Designing a minibinder for a bacterial GAF domain protein

The target is a bacterial protein containing a GAF domain. Its site combines nonpolar side chains on helices and strands with neighboring polar loops. All structures and binding effects described here are inferred by computation, not observed in experiments.

Target sequence: MPPYADAHPPGPADLPALDEALARDIGHRLFTVLVYDWGRGESLRAYSSAPDAYPPGGAKPIRPGSAYYNRVIVAGEPQWCRDAADIRAAFFDHALILSLGCESAVNVPVRDGDTPLGSLNLLHQAGWYTPAMLPALRDYAAQAAPLLKAIIVDRLGAGAAAFHAGNP

Starting binder, 72 residues: MSLKKKILQAILKKMMDFYKSKAEEAEAIRAKNKANGGKLSEEDKKKLEKLEKLFKRFNKIYQELLLELLLS

Predicted structure:
């Protein structure tokens, strides 16, 4: 056994690898990643573990004053839905989410320091997510931060790059 | 550690705190409207319009500073 047997592997290389790790270690029936596009005032779904049933690419307004805004974005705290009633209250598309067997959720902030980048959103059967999972969820959010940073930089820089590349 | 990065982080934090304060102001107006059967006074309509313009302006600035921070 080499002396580096105790070394931990690097964090997930991409969002699909993060998905697999979360499914193994925490569990989910649906996993999504949101990134914030403040210039448009929108939250973009950058990833979905169920792309046919719940596709990526949708954009929704960032809603100042909402529970998600106050808790996940501003305070940097997770938002918990414990059961179907919480899902109905928190998600405007709750009928679709419930049809996927998702009756609980946790929205975990992803930050660069104190600066919000987006969230990891895990959904499962009622009662699945508990506060005892928070340390592990925060670790995964920290591992996700470089991935979300890259998505934000690439998305927001594309206009500048396209201008230089396409304009003789 | 870059002083520019520390300054950008501090500015972005202050902007987020300001957004929270203004979001609470807007929510108070909406709560009054709900208690009043959904009617907004002309003054309250103007206050909400001003807050909405403020949110749009600060969102644009926030995005530019965020990009500068992430590239720093």
């Amino acid at each position: 056994m080499p002396p580096y047997a105790d070394a931990h592997p690097p964090g997930p290389a991409d969002l699909p690898a993060l998905d697999e790790a979360l499914a193994r270690d925490i569990g989910h029936r649906l996993f999504t990643v949101l990134v914030y596009d403040w210039g448009r005032g929108e939250s973009l779904r950058a990833y979905s573990s169920a792309p046919d049933a719940y596709p990526p690419g949708g954009a929704k307004p960032i809603r100042p004053g909402s529970a998600y805004y106050n808790r996940v974005i501003v305070a940097g705290e997770p938002q918990w839905c414990r059961d179907a009633a919480d899902i109905r209250a928190a998600f405007f598309d709750h009928a679709l989410i419930l049809s996927l067997g998702c009756e609980s959720a946790v929205n975990v902030p992803v930050r660069d320091g104190d600066t919000p980048l987006g969230s990891l959103n895990l959904l499962h059967q009622a009662g699945w997510y508990t506060p005892a999972m928070l340390p592990a969820l925060r670790d995964y959010a920290a591992q996700a931060a470089p991935l979300l940073k890259a998505i934000i930089v690439d998305r927001l820089g594309a206009g500048a790059a396209a201008f230089h590349a396409g304009n003789p | 550690m870059s002083l520019k990065k520390k300054i950008l982080q501090a500015i972005l934090k202050k902007m987020m705190d300001f957004y929270k304060s203004k979001a609470e102001e807007a929510e108070a107006i909406r709560a009054k409207n709900k208690a009043n059967g959904g009617k907004l006074s002309e003054e309250d309509k103007k206050k909400l319009e001003k807050l909405e313009k403020l949110f749009k302006r600060f969102n644009k600035i926030y995005q530019e500073l965020l990009l500068e921070l992430l590239l720093s």

At the outset, the binder's first helix rests M16 against target W38, Y69, I73 and V74. Its second helix runs past target W38 and G39 toward L117, K149, I152 and L156. Each round mutates the reference, the best design so far, and is judged against it. Mutations always refer to binder residues.

Is the L67I variant predicted to bind the target more strongly?

Prediction: No, it appears comparable. On the second helix, leucine touches target L156, whereas isoleucine reaches I152 and G157. One nonpolar contact seems to substitute for another, and the starting design remains the reference.

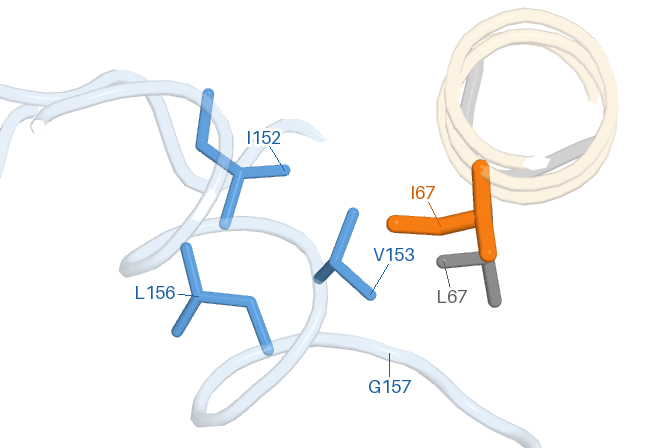
L67I near target I152, L156 and G157, with the old side chain gray, the new one orange and target residues blue. These views use one predicted model apiece and draw its polar contacts as dashes; only those that persist from model to model count as bonds in the text.

What does L67V+L71F do to binding?

Prediction: It weakens binding greatly. The original leucines cover target L156 and V153, but the variant has no reliable modelled placement. Valine may fall short, or phenylalanine may crowd the target helix; this round cannot separate the two.

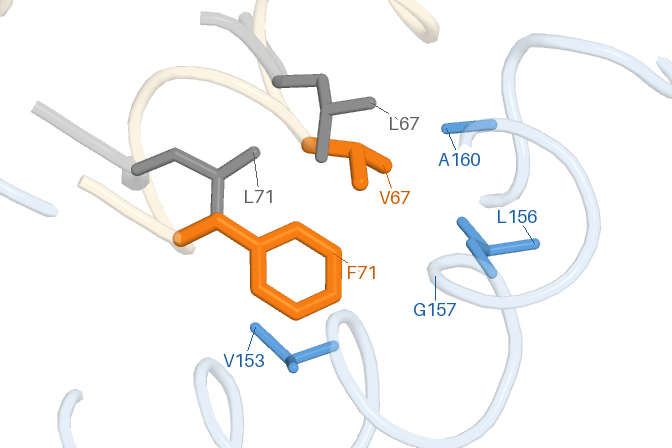
L67V+L71F beside target V153, L156, G157 and A160.

Which direction does affinity for the target move with L12E+Q63D?

Prediction: Sharply downward. Binder L12 only grazes target T115, while Q63 hydrogen-bonds to the backbone of target W38 and G39 and lies against L156. The variant's position is uncertain. Both mutations put negative charge where it may be partly buried, a plausible cost, though neither can be blamed individually.

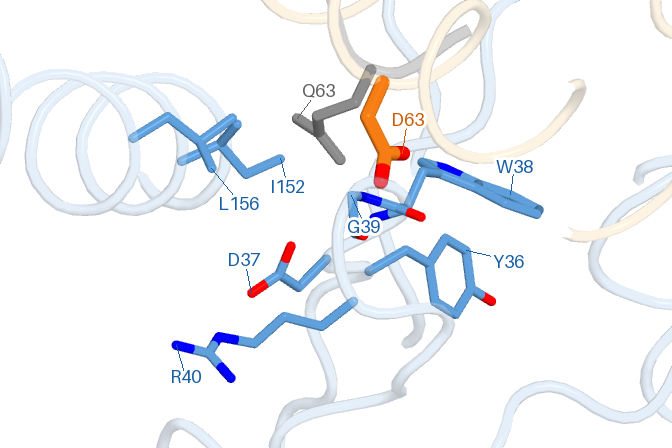
Q63D near target W38, G39 and L156, with the variant laid onto the earlier design's pose.

Does F55R+L70Y reduce the binder's affinity for the target?

Prediction: Yes, affinity seems to decrease. Binder F55 has no lasting target contact, but L70 nestles among target D112, L117, K149 and I152, with a backbone hydrogen bond to K149. No dependable arrangement emerges for the variant. Tyrosine may be too large for that niche, or arginine may disturb the binder's own packing.

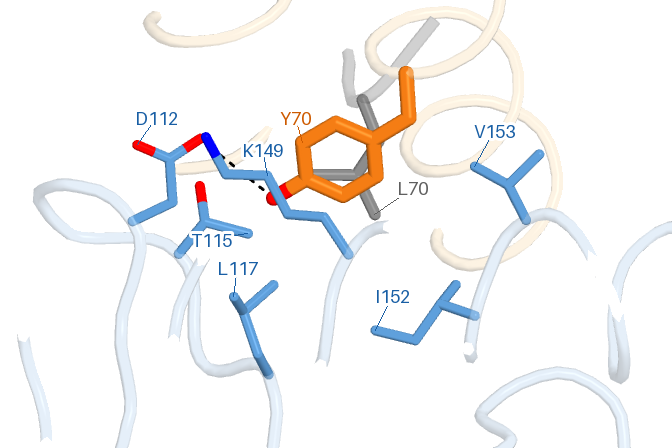
L70Y among target D112, L117, K149 and I152.

What does L66F do to the interaction with the target?

Prediction: It loosens the interaction. Binder L66 only brushes target W38 and T115, and with phenylalanine the complex cannot be modelled with confidence. Light contact need not mean spare room: the rigid ring may not fit between the proteins.

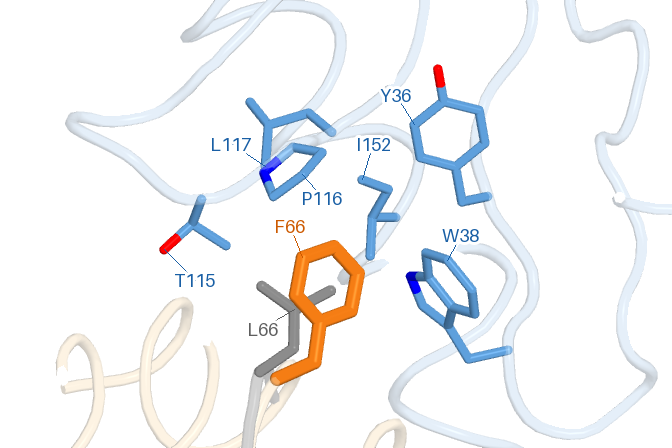
L66F near target W38, T115, P116 and L117.

If N59S went into the binder, would the complex be more or less stable?

Prediction: Less stable. Both asparagine and serine touch target W38, but elsewhere binder M16 loses target I73, and binder L70 loses D112 and its backbone hydrogen bond to K149. The shorter side chain may let the whole binder settle differently.

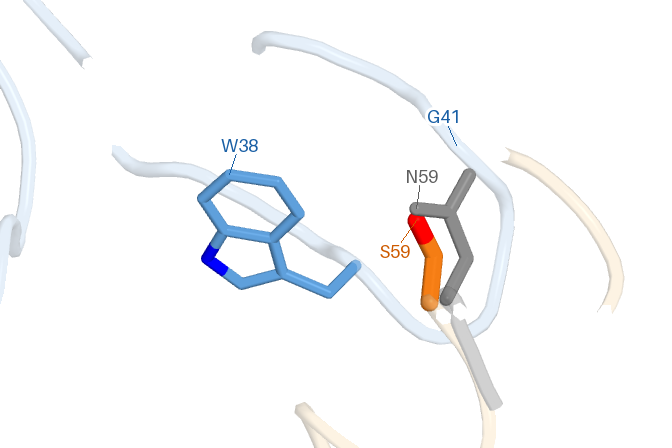
N59S beside target W38 and G41.

Is the L66I+L70M variant predicted to bind more strongly?

Prediction: No, it appears to bind more weakly. Binder I66 makes fuller contact with target T115 than leucine does. However, M70 touches only target K149 and V153, giving up D112, L117, I152 and the backbone hydrogen bond, while binder M16 loses I73. The poorer fit at position 70 is a likely cause, though it is not isolated. The starting design is still the reference.

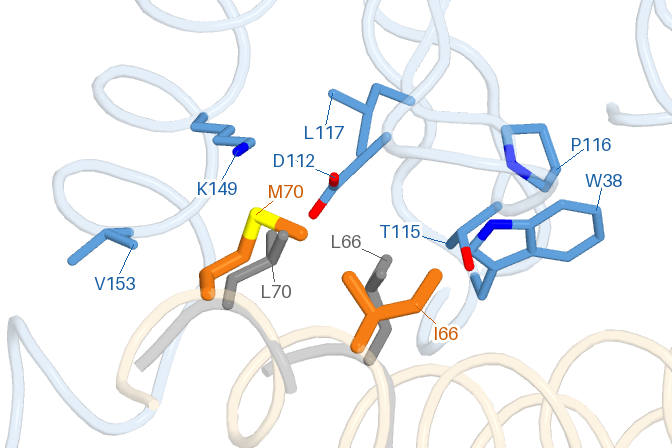
L66I+L70M near target T115, L117, K149 and V153.

What does A23G+E64A do to binding?

Prediction: It strengthens binding greatly. On the first helix, A23 presses against target P64, whereas glycine only skims P64 and G65. Binder position 64 makes no steady contact either way. The gains appear elsewhere: binder E24 hydrogen-bonds to target N70, E27 forms a salt bridge with R63, and M16 reaches P116. Removing the methyl group may let the helix approach the loop, although E64A could also contribute. Both mutations enter the reference.

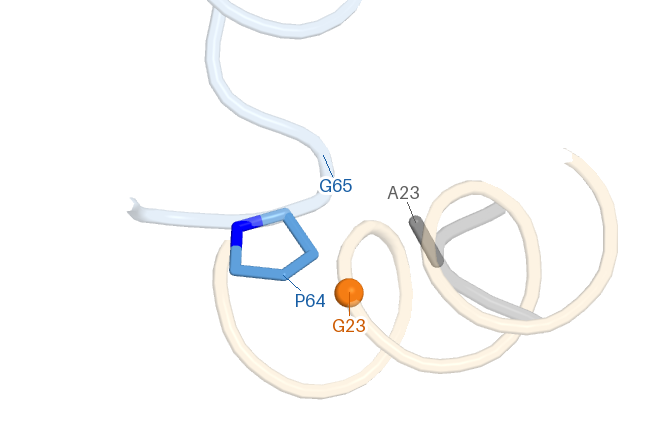
A23G facing target P64 and G65.

Which direction does affinity move with D17V?

Prediction: Nowhere; it stays put. Binder D17 hardly meets target V74, and valine makes no persistent contact. A nonpolar side chain apparently gains nothing at this fringe, so the mutation is not kept.

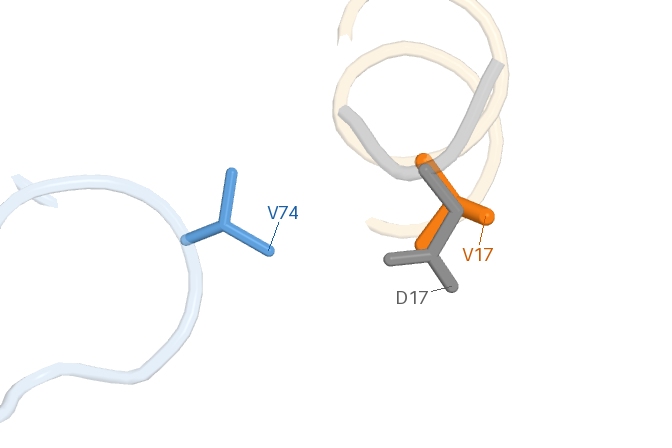
D17V near target V74.

Does E24K+E27Q reduce affinity for the target?

Prediction: Yes, affinity seems to decrease. Binder K24 loses the hydrogen bond to target N70. Q27 hydrogen-bonds to N70 and the G65 backbone but gives up the R63 salt bridge. Binder L67 gains target A160, while M16 loses a backbone hydrogen bond to target Y69 and K20 leaves N70. Shifting the charge toward positive near an arginine may outweigh the new bonds.

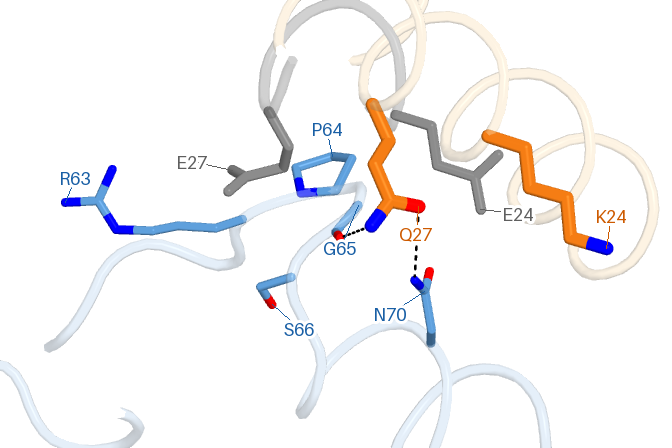
E24K+E27Q beside target R63, G65 and N70.

What does E24K+E27S do to the interaction?

Prediction: It loosens the interaction. Binder S27 hydrogen-bonds to the target G65 backbone, and K13 gains a salt bridge with D114. Yet the links from positions 24 and 27 to target N70 and R63 vanish, along with the same M16 and K20 contacts. The shared lysine is a suspect, but both variants also remove the charge at 27. Neither is retained.

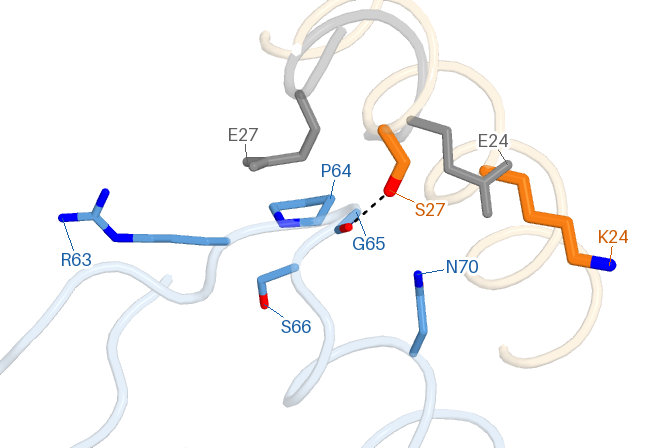
E24K+E27S beside target R63, G65, S66 and N70.

With E27W+L71A in the binder, would the complex be more or less stable?

Prediction: About equally stable. Tryptophan replaces the salt bridge by lying along target R63, G65 and S66 and hydrogen-bonding to the P64 backbone. Binder R30 also no longer sits near the like-charged R63, while A71 gives up target V153. Gains and losses may cancel, so the salt bridge looks replaceable. The reference stands.

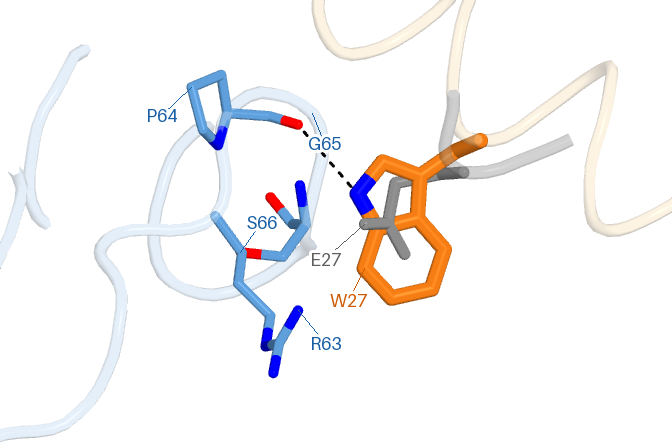
E27W against target R63, P64, G65 and S66.

Is the L67I+L69Y variant predicted to bind more strongly?

Prediction: Yes, it appears to bind more strongly. Binder position 67 trades a faint touch on target L156 for contact with I152 and G157. Binder Y69 keeps leucine's contact with target T115 and adds hydrogen bonds to the side chain and backbone of D112, which also gains a salt bridge from binder K5. Tyrosine suits this polar edge by offering both a ring and a hydroxyl. It is the likelier contributor, since L67I alone is neutral in the starting design. Both mutations are carried forward.

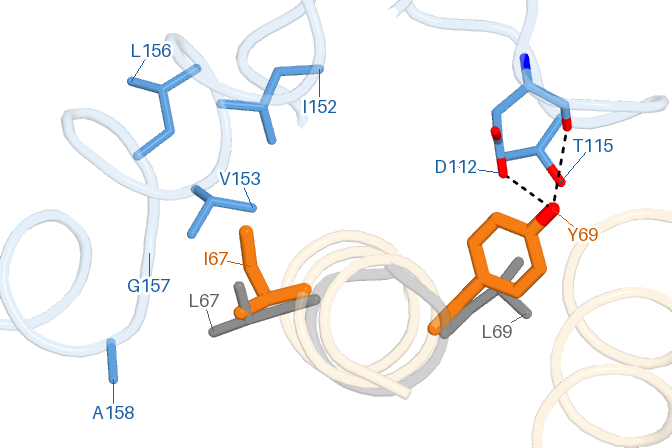
L67I+L69Y near target D112, T115, I152 and G157.

What does E24T do to binding?

Prediction: Nothing notable; binding holds steady. Binder E24 touches target G65 and hydrogen-bonds to N70, while threonine merely brushes P64 and G65. That bond seems dispensable here, so its loss alone probably does not explain the E24K results. The reference keeps glutamate.

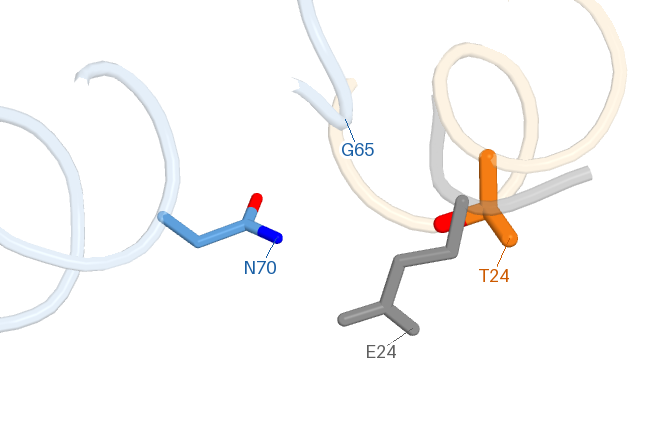
E24T near target G65 and N70.

Which direction does affinity move with E24N+Q63M?

Prediction: Essentially nowhere. Binder N24 preserves the hydrogen bond to target N70. M63 cannot make glutamine's bonds to the backbone of target W38 and G39, but still covers both and reaches L156. Binder M16 loses its bond to target Y69, and E27 leaves S66. Nonpolar packing may compensate, suggesting that position 63 accepts a long, uncharged side chain. The pair is not adopted.

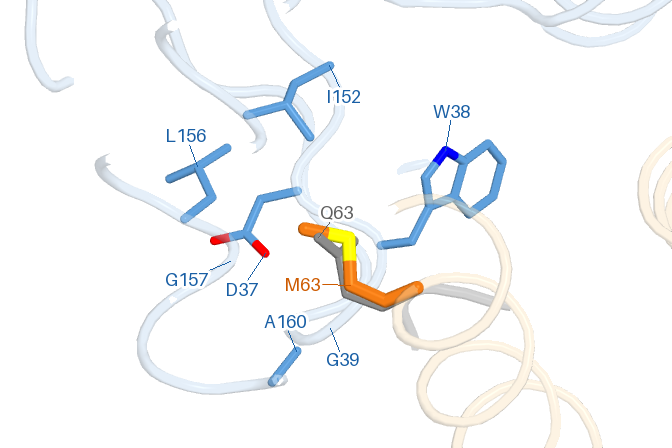
Q63M beside target W38, G39 and L156.

Does K60Y reduce affinity for the target?

Prediction: No, affinity seems steady. Lysine and tyrosine both make only glancing contact with target G39. The ring apparently finds no useful surface, and the reference is unchanged.

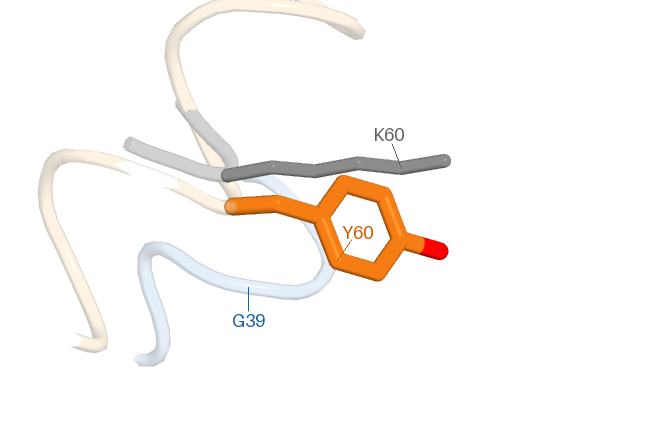
K60Y near target G39.

What does Y19N do to the interaction?

Prediction: It tightens the interaction. Binder Y19 lies against target W38, P64 and Y69; the smaller asparagine instead hydrogen-bonds to target Y69. Binder F58 now reaches W38, suggesting that removing the ring lets the surfaces fit together better. The gain comes even though binder M16 loses its bond to target Y69, E27 leaves S66, and K5 nears the like-charged K149. Y19N joins the reference.

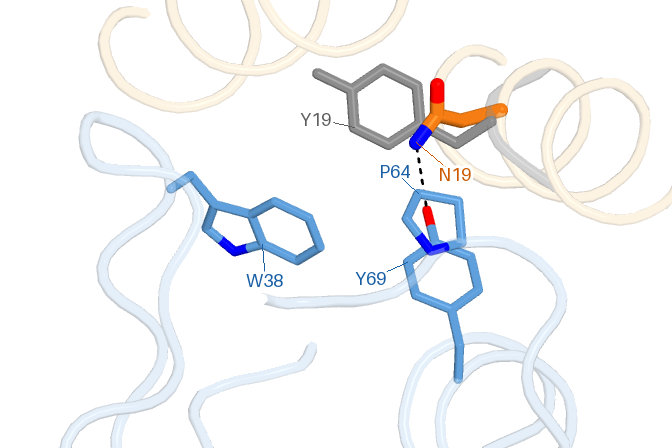
Y19N among target W38, P64 and Y69.

With Q9G+E68A in the binder, would the complex be more or less stable?

Prediction: About equally stable. Glycine removes binder Q9's hydrogen bond to the target D114 backbone, position 68 has no steady contact before or after, and binder I67 loses target L156. These contacts seem to add little overall, and neither mutation is kept.

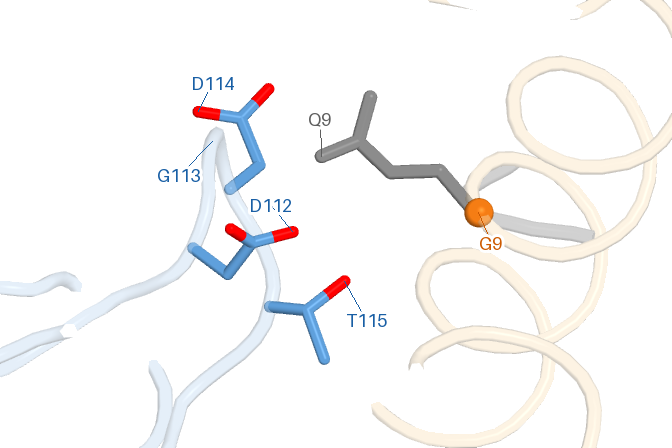
Q9G near target D112, G113, D114 and T115.

The best design is therefore Y19N+A23G+E64A+L67I+L69Y. It has a confidently modelled interface and is predicted to bind far more strongly than the starting binder.

Final binder: MSLKKKILQAILKKMMDFNKSKGEEAEAIRAKNKANGGKLSEEDKKKLEKLEKLFKRFNKIYQALLIEYLLS

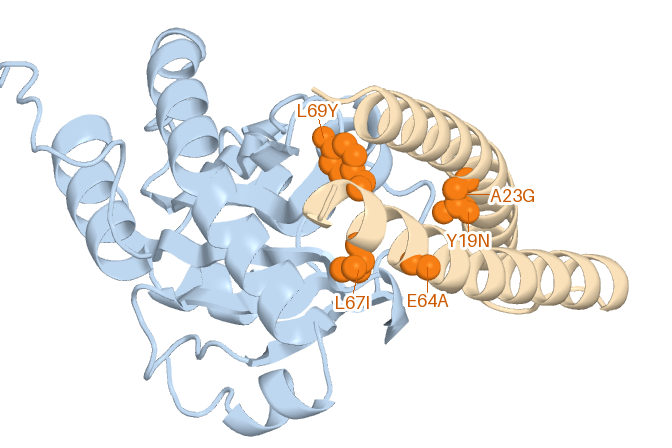
The whole final complex, with the target pale blue, the binder pale orange and side chains that differ from the start as orange spheres.

The predictions favor a binder that surrounds target W38 closely, using M16, F58, N59, Y62 and Q63, with M16 also covering target Y69, I73 and V74. Position 63 suits a long, neutral side chain, and asparagine is preferred to serine at 59. Leucine remains the best-supported choice at 70, between target L117, K149 and I152, while leucine or isoleucine serves at 67.

Around this core, the models favor small side chains near the target's P64 loop: asparagine at binder 19, bonding to target Y69, and glycine at 23, tested only alongside E64A. Tyrosine at binder 69 supplies hydrogen bonds to target D112. Facing target R63, position 27 can use glutamate's charge or, apparently, tryptophan's broad surface.

The predictions argue against phenylalanine at 66, serine at 59, and lysine at 24 combined with a neutral polar residue at 27. Acids at 12 and 63, replacements for L70, and L67V+L71F also look unfavorable, though each is seen only in paired mutations. Added nonpolar surface at the peripheral positions 17 and 60 brings no predicted benefit.